# Fitting a nanobody to a leucine rich repeat variant

The site on this target, a leucine rich repeat variant from a Deltaproteobacteria bacterium, poses a mixed chemical problem. Its largely helical surface displays alanine, valine, isoleucine and methionine among acidic and basic side chains. A binder has to cover the greasy parts without stripping water from charged groups and leaving them unpartnered.

Target sequence: MQSKDNDVPKNLFQQIRDMTVAQKIEFSRRAGKEARSILLRDPSKVVQMAVIQSPKITESEILMVARNRQVEDDVLRYIVSRRDWIKNYSIKVALVNNPKTPMAVALRLIPSLAPKDLSNLVRSKAVPRALAAAAERRLKEMRR

The starting binder is a 112-residue nanobody (VHH): EVQLVESGGGLVQAGGSLRLSCVASGITIGINTVAWYRQPPGNERDWVATIVYRATAYADSVKGRFTVSRDNAKNTLYLQMNSLEPEDTATYYCWDLNNRIWGQGTLVTVSS

Every structure and binding outcome here comes from computation, not from experiment. Numbering runs sequentially along each chain and follows no antibody scheme. Each variant is built on, and compared with, the best design so far, called the template.

## 1. R54Y

For R54Y, in CDR2, the prediction is impaired binding to the target. The arginine lies against target D74 and forms a salt bridge with it, despite the nearby positive charge of target R77. Tyrosine only grazes D74, and the neighbouring binder Y53 loses target D74 and R77 while picking up Y78. Giving up a polar partner for the aspartate is the likely cost. The starting design remains the template.

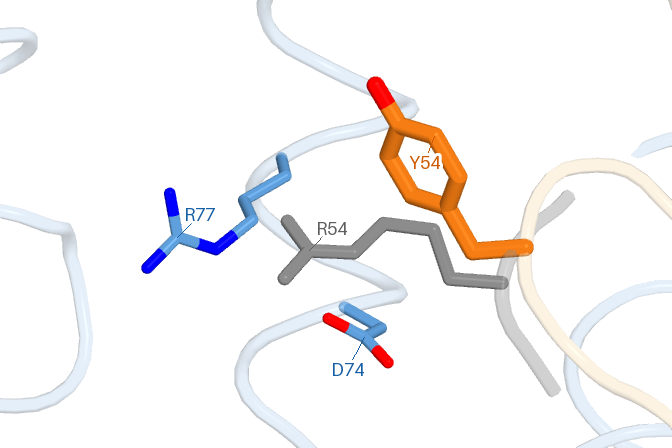
R54Y beside target D74 and R77, with the old side chain in gray, the new one in orange and target residues in blue. Dashes in these pictures mark polar contacts in a single prediction; the text goes by what most predictions agree on, which may be fewer bonds.

## 2. R100Q

The edit is R100Q, in CDR3, and the computed verdict is neutral for binding. The arginine sits close to target R29, another positive charge, whereas glutamine rests against R29 with no such conflict. Removing repulsion sounds useful, but it may be weak here, as it often is when water screens the charges. The edit is not kept.

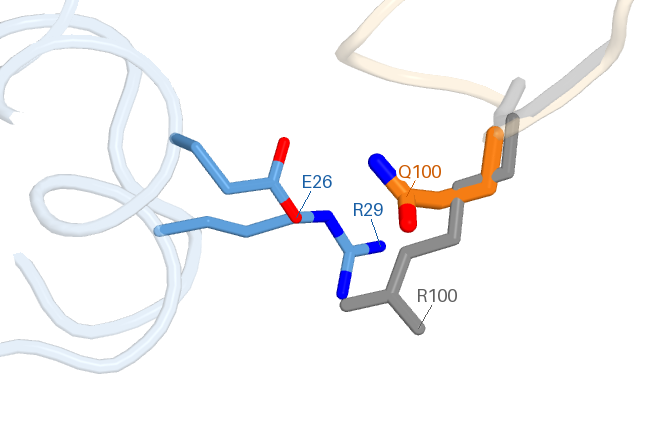
R100Q with target E26 and R29.

## 3. V52W

Adding V52W to the binder should make binding far weaker. This CDR2 valine nestles against target V46 and M49, in the hydrophobic part of the site. With tryptophan, no reliable bound arrangement emerges, so there are no new contacts to inspect. The simplest inference is that an indole ring cannot fit a space suited to valine. V52 stays.

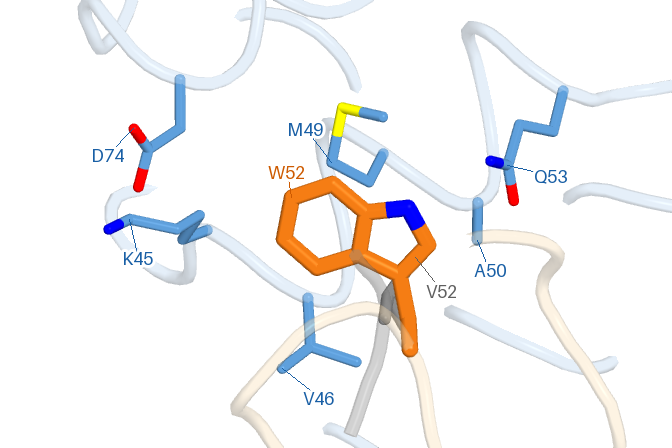
V52W among target K45, V46, M49, A50, Q53 and D74.

## 4. T33I

For the T33I variant, the predicted strength of binding grows. Threonine at this CDR1 position makes only marginal contact with target I25, A50 and Q53, while isoleucine settles against I25 and A50. Both side chains branch at the beta carbon, but isoleucine is longer and wholly nonpolar, so it probably fills the space better. The gain comes even though binder N98 loses its hydrogen bond to target Q53. T33I enters the template.

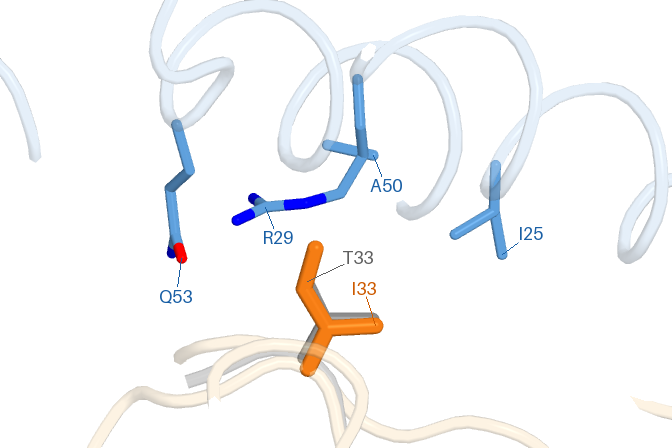
T33I with target I25, R29, A50 and Q53.

## 5. Y53M

If Y53M were made, binding would be expected to improve. In the template, this CDR2 tyrosine touches target M49, R77 and Y78. Methionine keeps them all and also reaches target D74.

The surroundings adjust too: binder R54 gains a salt bridge to target D73, binder T50 meets target V46, and binder I33 exchanges target I25 for Q53. A flexible thioether may follow this surface better than a rigid ring and let its neighbours settle. The template now carries T33I+Y53M.

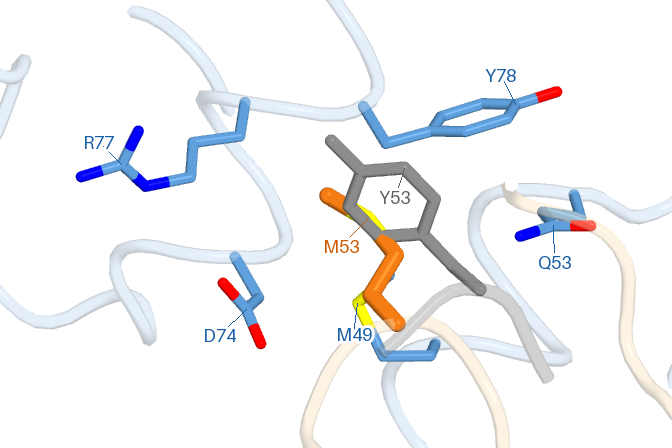
Y53M with target M49, Q53, D74, R77 and Y78.

## 6. R54P

Modelled binding after R54P is far worse than that of the template. The arginine now forms salt bridges with target D73 and D74, and there is also a backbone hydrogen bond to D74. Proline touches target M49 and D74 but makes none of these polar links, having neither a charge nor a backbone NH.

Over in CDR1, binder I31 loses its hold on target Q53 and Y78. That suggests the constrained ring disturbs how the binder sits as a whole. The edit is dropped.

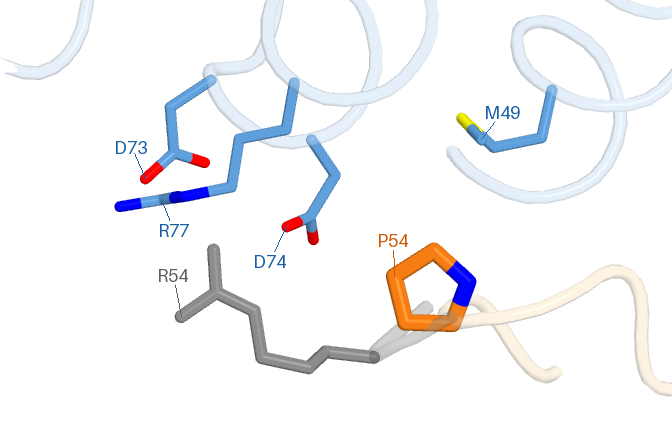
R54P with target M49, D73, D74 and R77.

## 7. M53V

The prediction for M53V is impaired binding. Methionine stretches across target M49, D74, R77 and Y78, whereas valine reaches only M49. Next door, binder R54 loses its backbone hydrogen bond and close packing with target D74. Hydrophobic character alone seems insufficient at this position, which also needs reach. M53 stays.

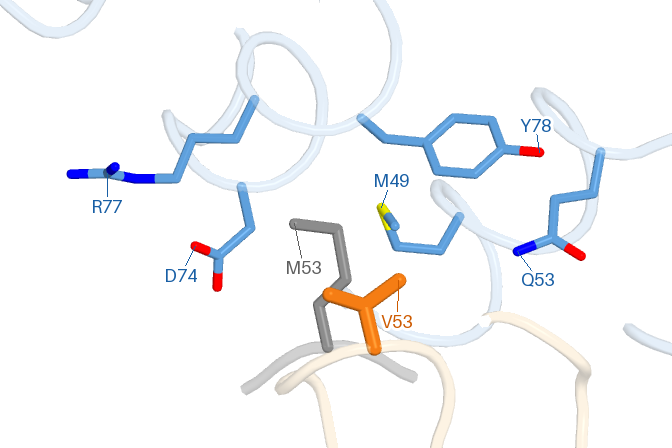
M53V with target M49, Q53, D74, R77 and Y78.

## 8. T56S

With T56S, in CDR2, the computed verdict is neutral. Threonine and serine both merely brush target V46. The methyl group that distinguishes them apparently does little for the interface, a reminder that a residue can lie in a binding loop and still contribute little. The template is unchanged.

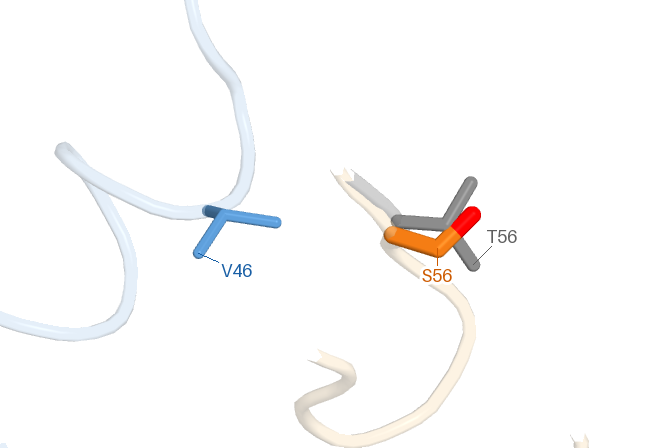
T56S near target V46.

## 9. R54H

Adding R54H should make binding no different. Histidine gives up the salt bridges to target D73 and D74, but stays against D74, keeps the backbone hydrogen bond and adds a side-chain hydrogen bond to it. The close approach of like charges at target R77 also disappears.

Set beside tyrosine and proline, this suggests that a well-placed polar link to target D74 matters more than positive charge. The template keeps R54.

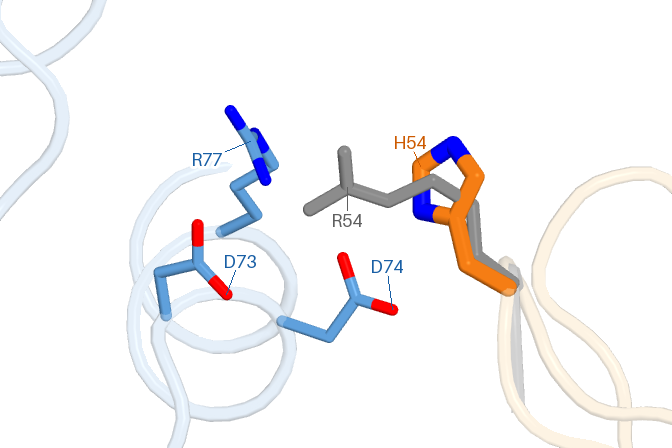
R54H with target D73, D74 and R77.

## 10. I31T+R100Y

For the I31T+R100Y variant, the predicted strength of binding persists. In CDR1, threonine preserves both the backbone hydrogen bond to target Q53 and the contact with target Y78, so it appears to do much the same job as isoleucine.

In CDR3, the template's R100 has a salt bridge to target E26 while lying near target R29, and tyrosine finds no lasting contact. An attraction and a repulsion may be vanishing together, although the paired edits could also mask each other. Neither is carried forward.

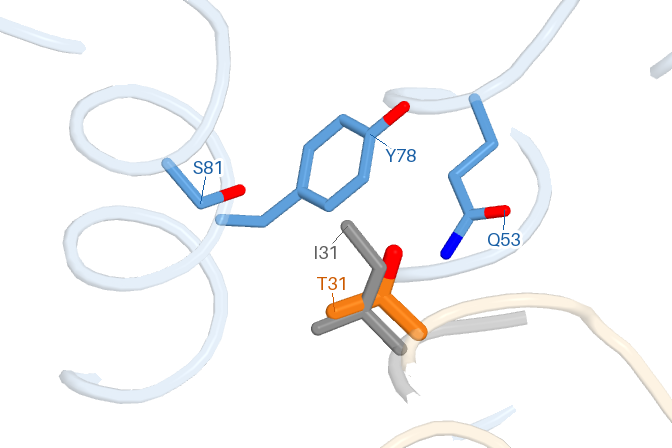
The I31T edit with target Q53, Y78 and S81.

## 11. N98K

If N98K were made, predicted binding would be essentially untouched. In the current template, this CDR3 asparagine again hydrogen bonds to target Q53. Lysine loses that bond and only skims target R29, while binder M53 slips away from target D74. Neither lost contact looks essential by itself, plausibly because water can stand in around such polar groups. N98 stays.

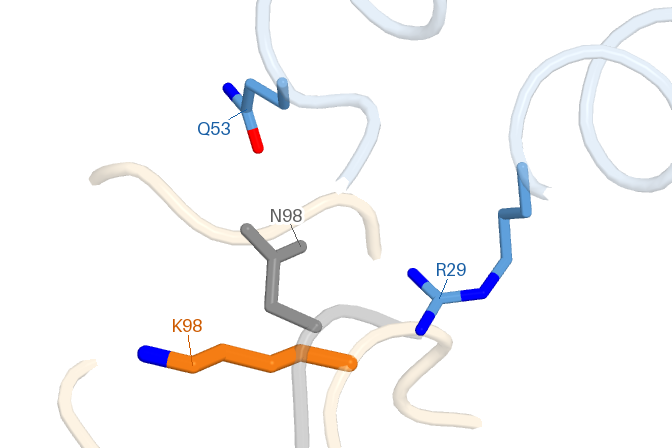
N98K with target R29 and Q53.

## 12. I33T

Computed binding after I33T is worse than that of the template. Restoring the original threonine replaces packing against target A50 and Q53 with a hydrogen bond to Q53. In CDR2, binder M53 loses contact with target D74, and binder R54 loses its backbone hydrogen bond to the same residue.

The new hydrogen bond evidently does not repay these losses. Isoleucine is favored here with either tyrosine or methionine at binder position 53, and it remains.

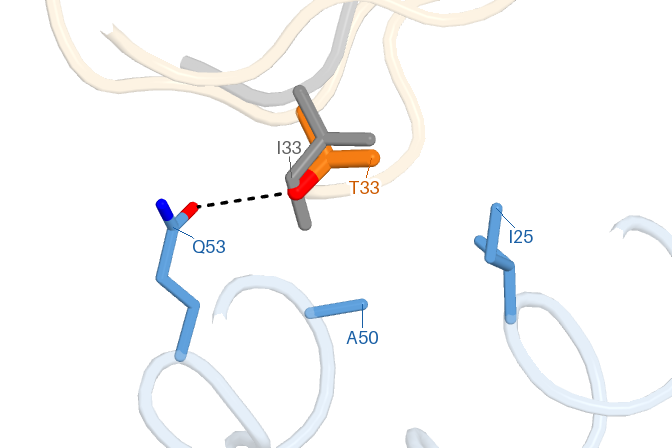
I33T with target I25, A50 and Q53.

## 13. I33L+T50M

For I33L+T50M, the prediction is severely impaired binding. Leucine touches target I25 and A50, where isoleucine touches A50 and Q53. In CDR2, methionine retains threonine's contacts with target I25 and V46 and adds A22.

These contacts do not explain so large a loss. Leucine's different branching or methionine's length might fit awkwardly, but neither edit is tested alone, so neither can take the blame. Both are dropped.

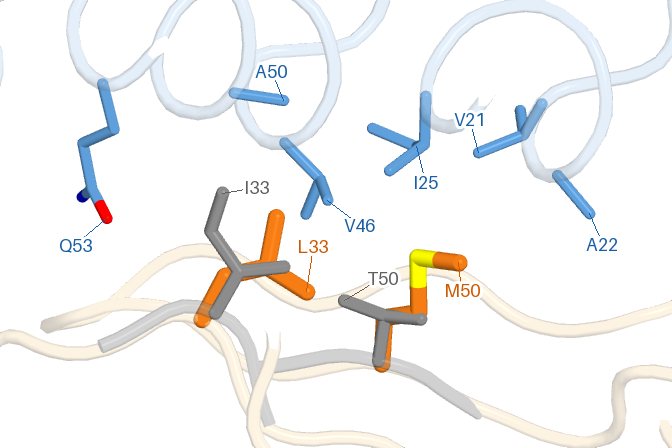
I33L+T50M with target V21, A22, I25, V46, A50 and Q53.

## 14. T50Y+L97V

The edits are T50Y+L97V, and the computed verdict is stabilizing for binding. Tyrosine keeps threonine's contacts with target I25 and V46 and extends to A22. In CDR3, leucine leans on target R29, whereas the shorter valine meets target I25.

A broad ring may cover this nonpolar patch well, and valine may have found a more suitable partner. Methionine at binder position 50 touches the same residues as tyrosine, however, so reaching target A22 is no guarantee of a gain. Credit belongs to the pair, and both edits join the template.

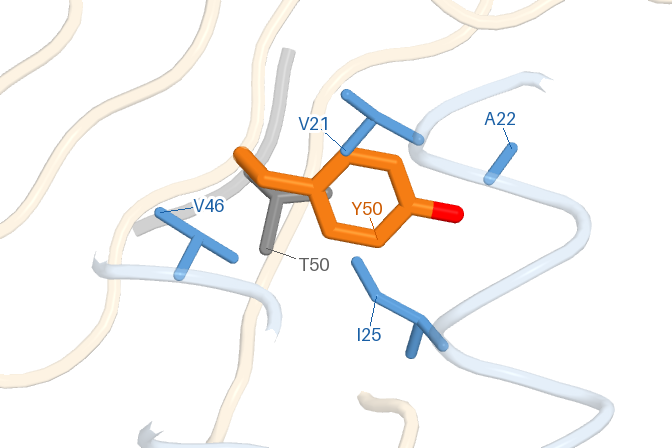
The T50Y edit with target V21, A22, I25 and V46.

## 15. M53Y

Adding M53Y to the binder is expected to make binding weaker. In this template, methionine lies along target M49, D74 and R77. The restored tyrosine keeps M49 and touches target Y78, but misses D74 and R77. The preference for methionine thus survives the edits at binder positions 50 and 97, supporting the idea that a long, pliable chain suits this spot. M53 stays.

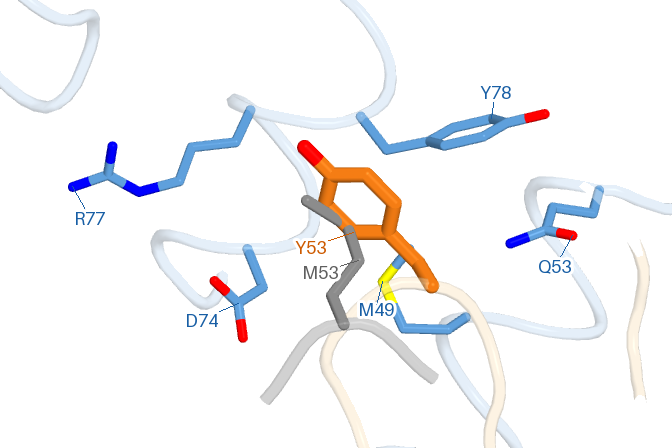
M53Y with target M49, Q53, D74, R77 and Y78.

## 16. R54N

For the R54N variant, the modelled strength of binding holds steady. Asparagine cannot form arginine's salt bridges, but it sits against target D74 and hydrogen bonds to it through both backbone and side chain. It also brings no positive charge near target R77. As with histidine, a polar partner for the aspartate appears sufficient. The template is unchanged.

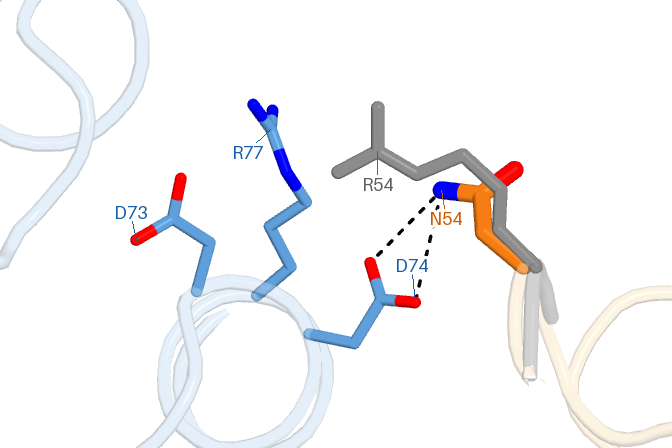
R54N with target D73, D74 and R77.

## 17. R54S

If R54S were made, binding would be expected to stay about the same. Serine loses both the salt bridges and the close packing against target D74, yet makes backbone and side-chain hydrogen bonds to that residue. Bulk therefore seems dispensable here as long as the polar links are made. With no gain, R54 is retained.

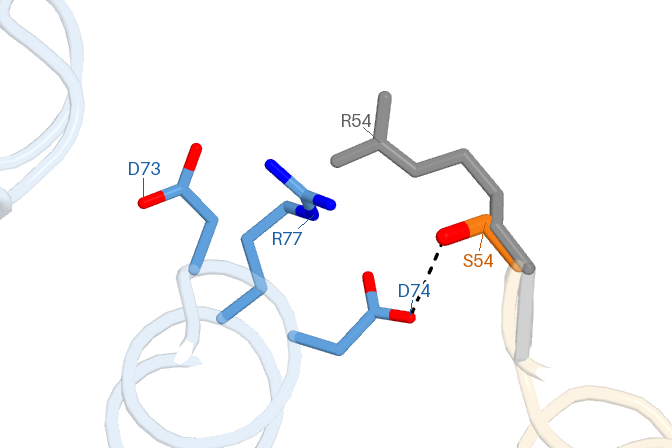
R54S with target D73, D74 and R77.

## 18. R54I

Predicted binding after R54I is worse than that of the template. Isoleucine still touches target D74, but the salt bridges and backbone hydrogen bond are gone, and binder R100 no longer rests against target R29. This is the converse of serine: packing without hydrogen bonds. Hydrocarbon against a carboxylate probably displaces water and offers nothing in return. The edit is dropped.

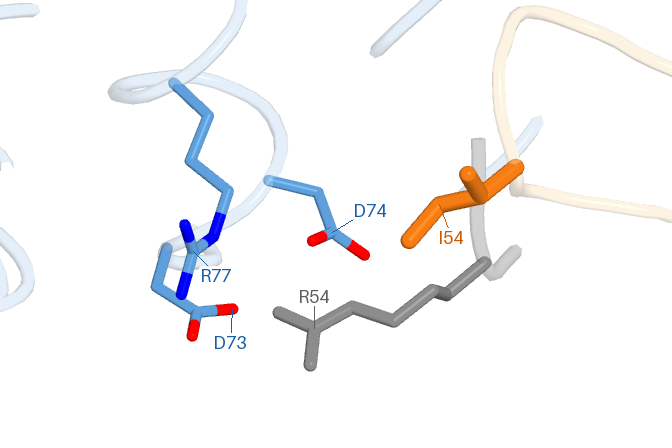
R54I with target D73, D74 and R77.

## What the target wants from a binder

The best design overall carries T33I+T50Y+Y53M+L97V. It is predicted to bind far better than the starting nanobody, and its interface is modelled with confidence.

Final sequence: EVQLVESGGGLVQAGGSLRLSCVASGITIGINIVAWYRQPPGNERDWVAYIVMRATAYADSVKGRFTVSRDNAKNTLYLQMNSLEPEDTATYYCWDVNNRIWGQGTLVTVSS

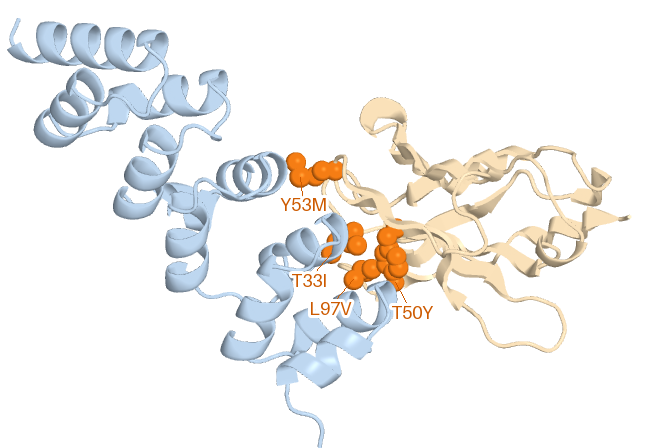
The whole final complex, with the target in pale blue, the binder in pale orange and the side chains that differ from the start as orange spheres.

The predictions favor closely fitted nonpolar side chains over target V21, A22, I25, V46, M49 and A50. On the binder, that means isoleucine over threonine at 33, a compact valine at 52, and Y50 together with V97. At 53, long and flexible methionine is preferred to valine or tyrosine. Binder framework W47 and CDR2 A55 and A57 also cover this surface, though no variant tests them.

At target D74, the predictions favor a polar partner from binder position 54, with the backbone hydrogen bond intact. Arginine, histidine, asparagine and serine serve about equally. Binder positions 31, 56, 98 and 100 tolerate the edits tried, without benefit.

The edits to avoid, on these predictions, are tryptophan at binder position 52, proline at 54 and the I33L+T50M pair, all of which carry large penalties. Tyrosine and isoleucine at 54 are also disfavored, most likely because they deprive the target's aspartate of its polar partner.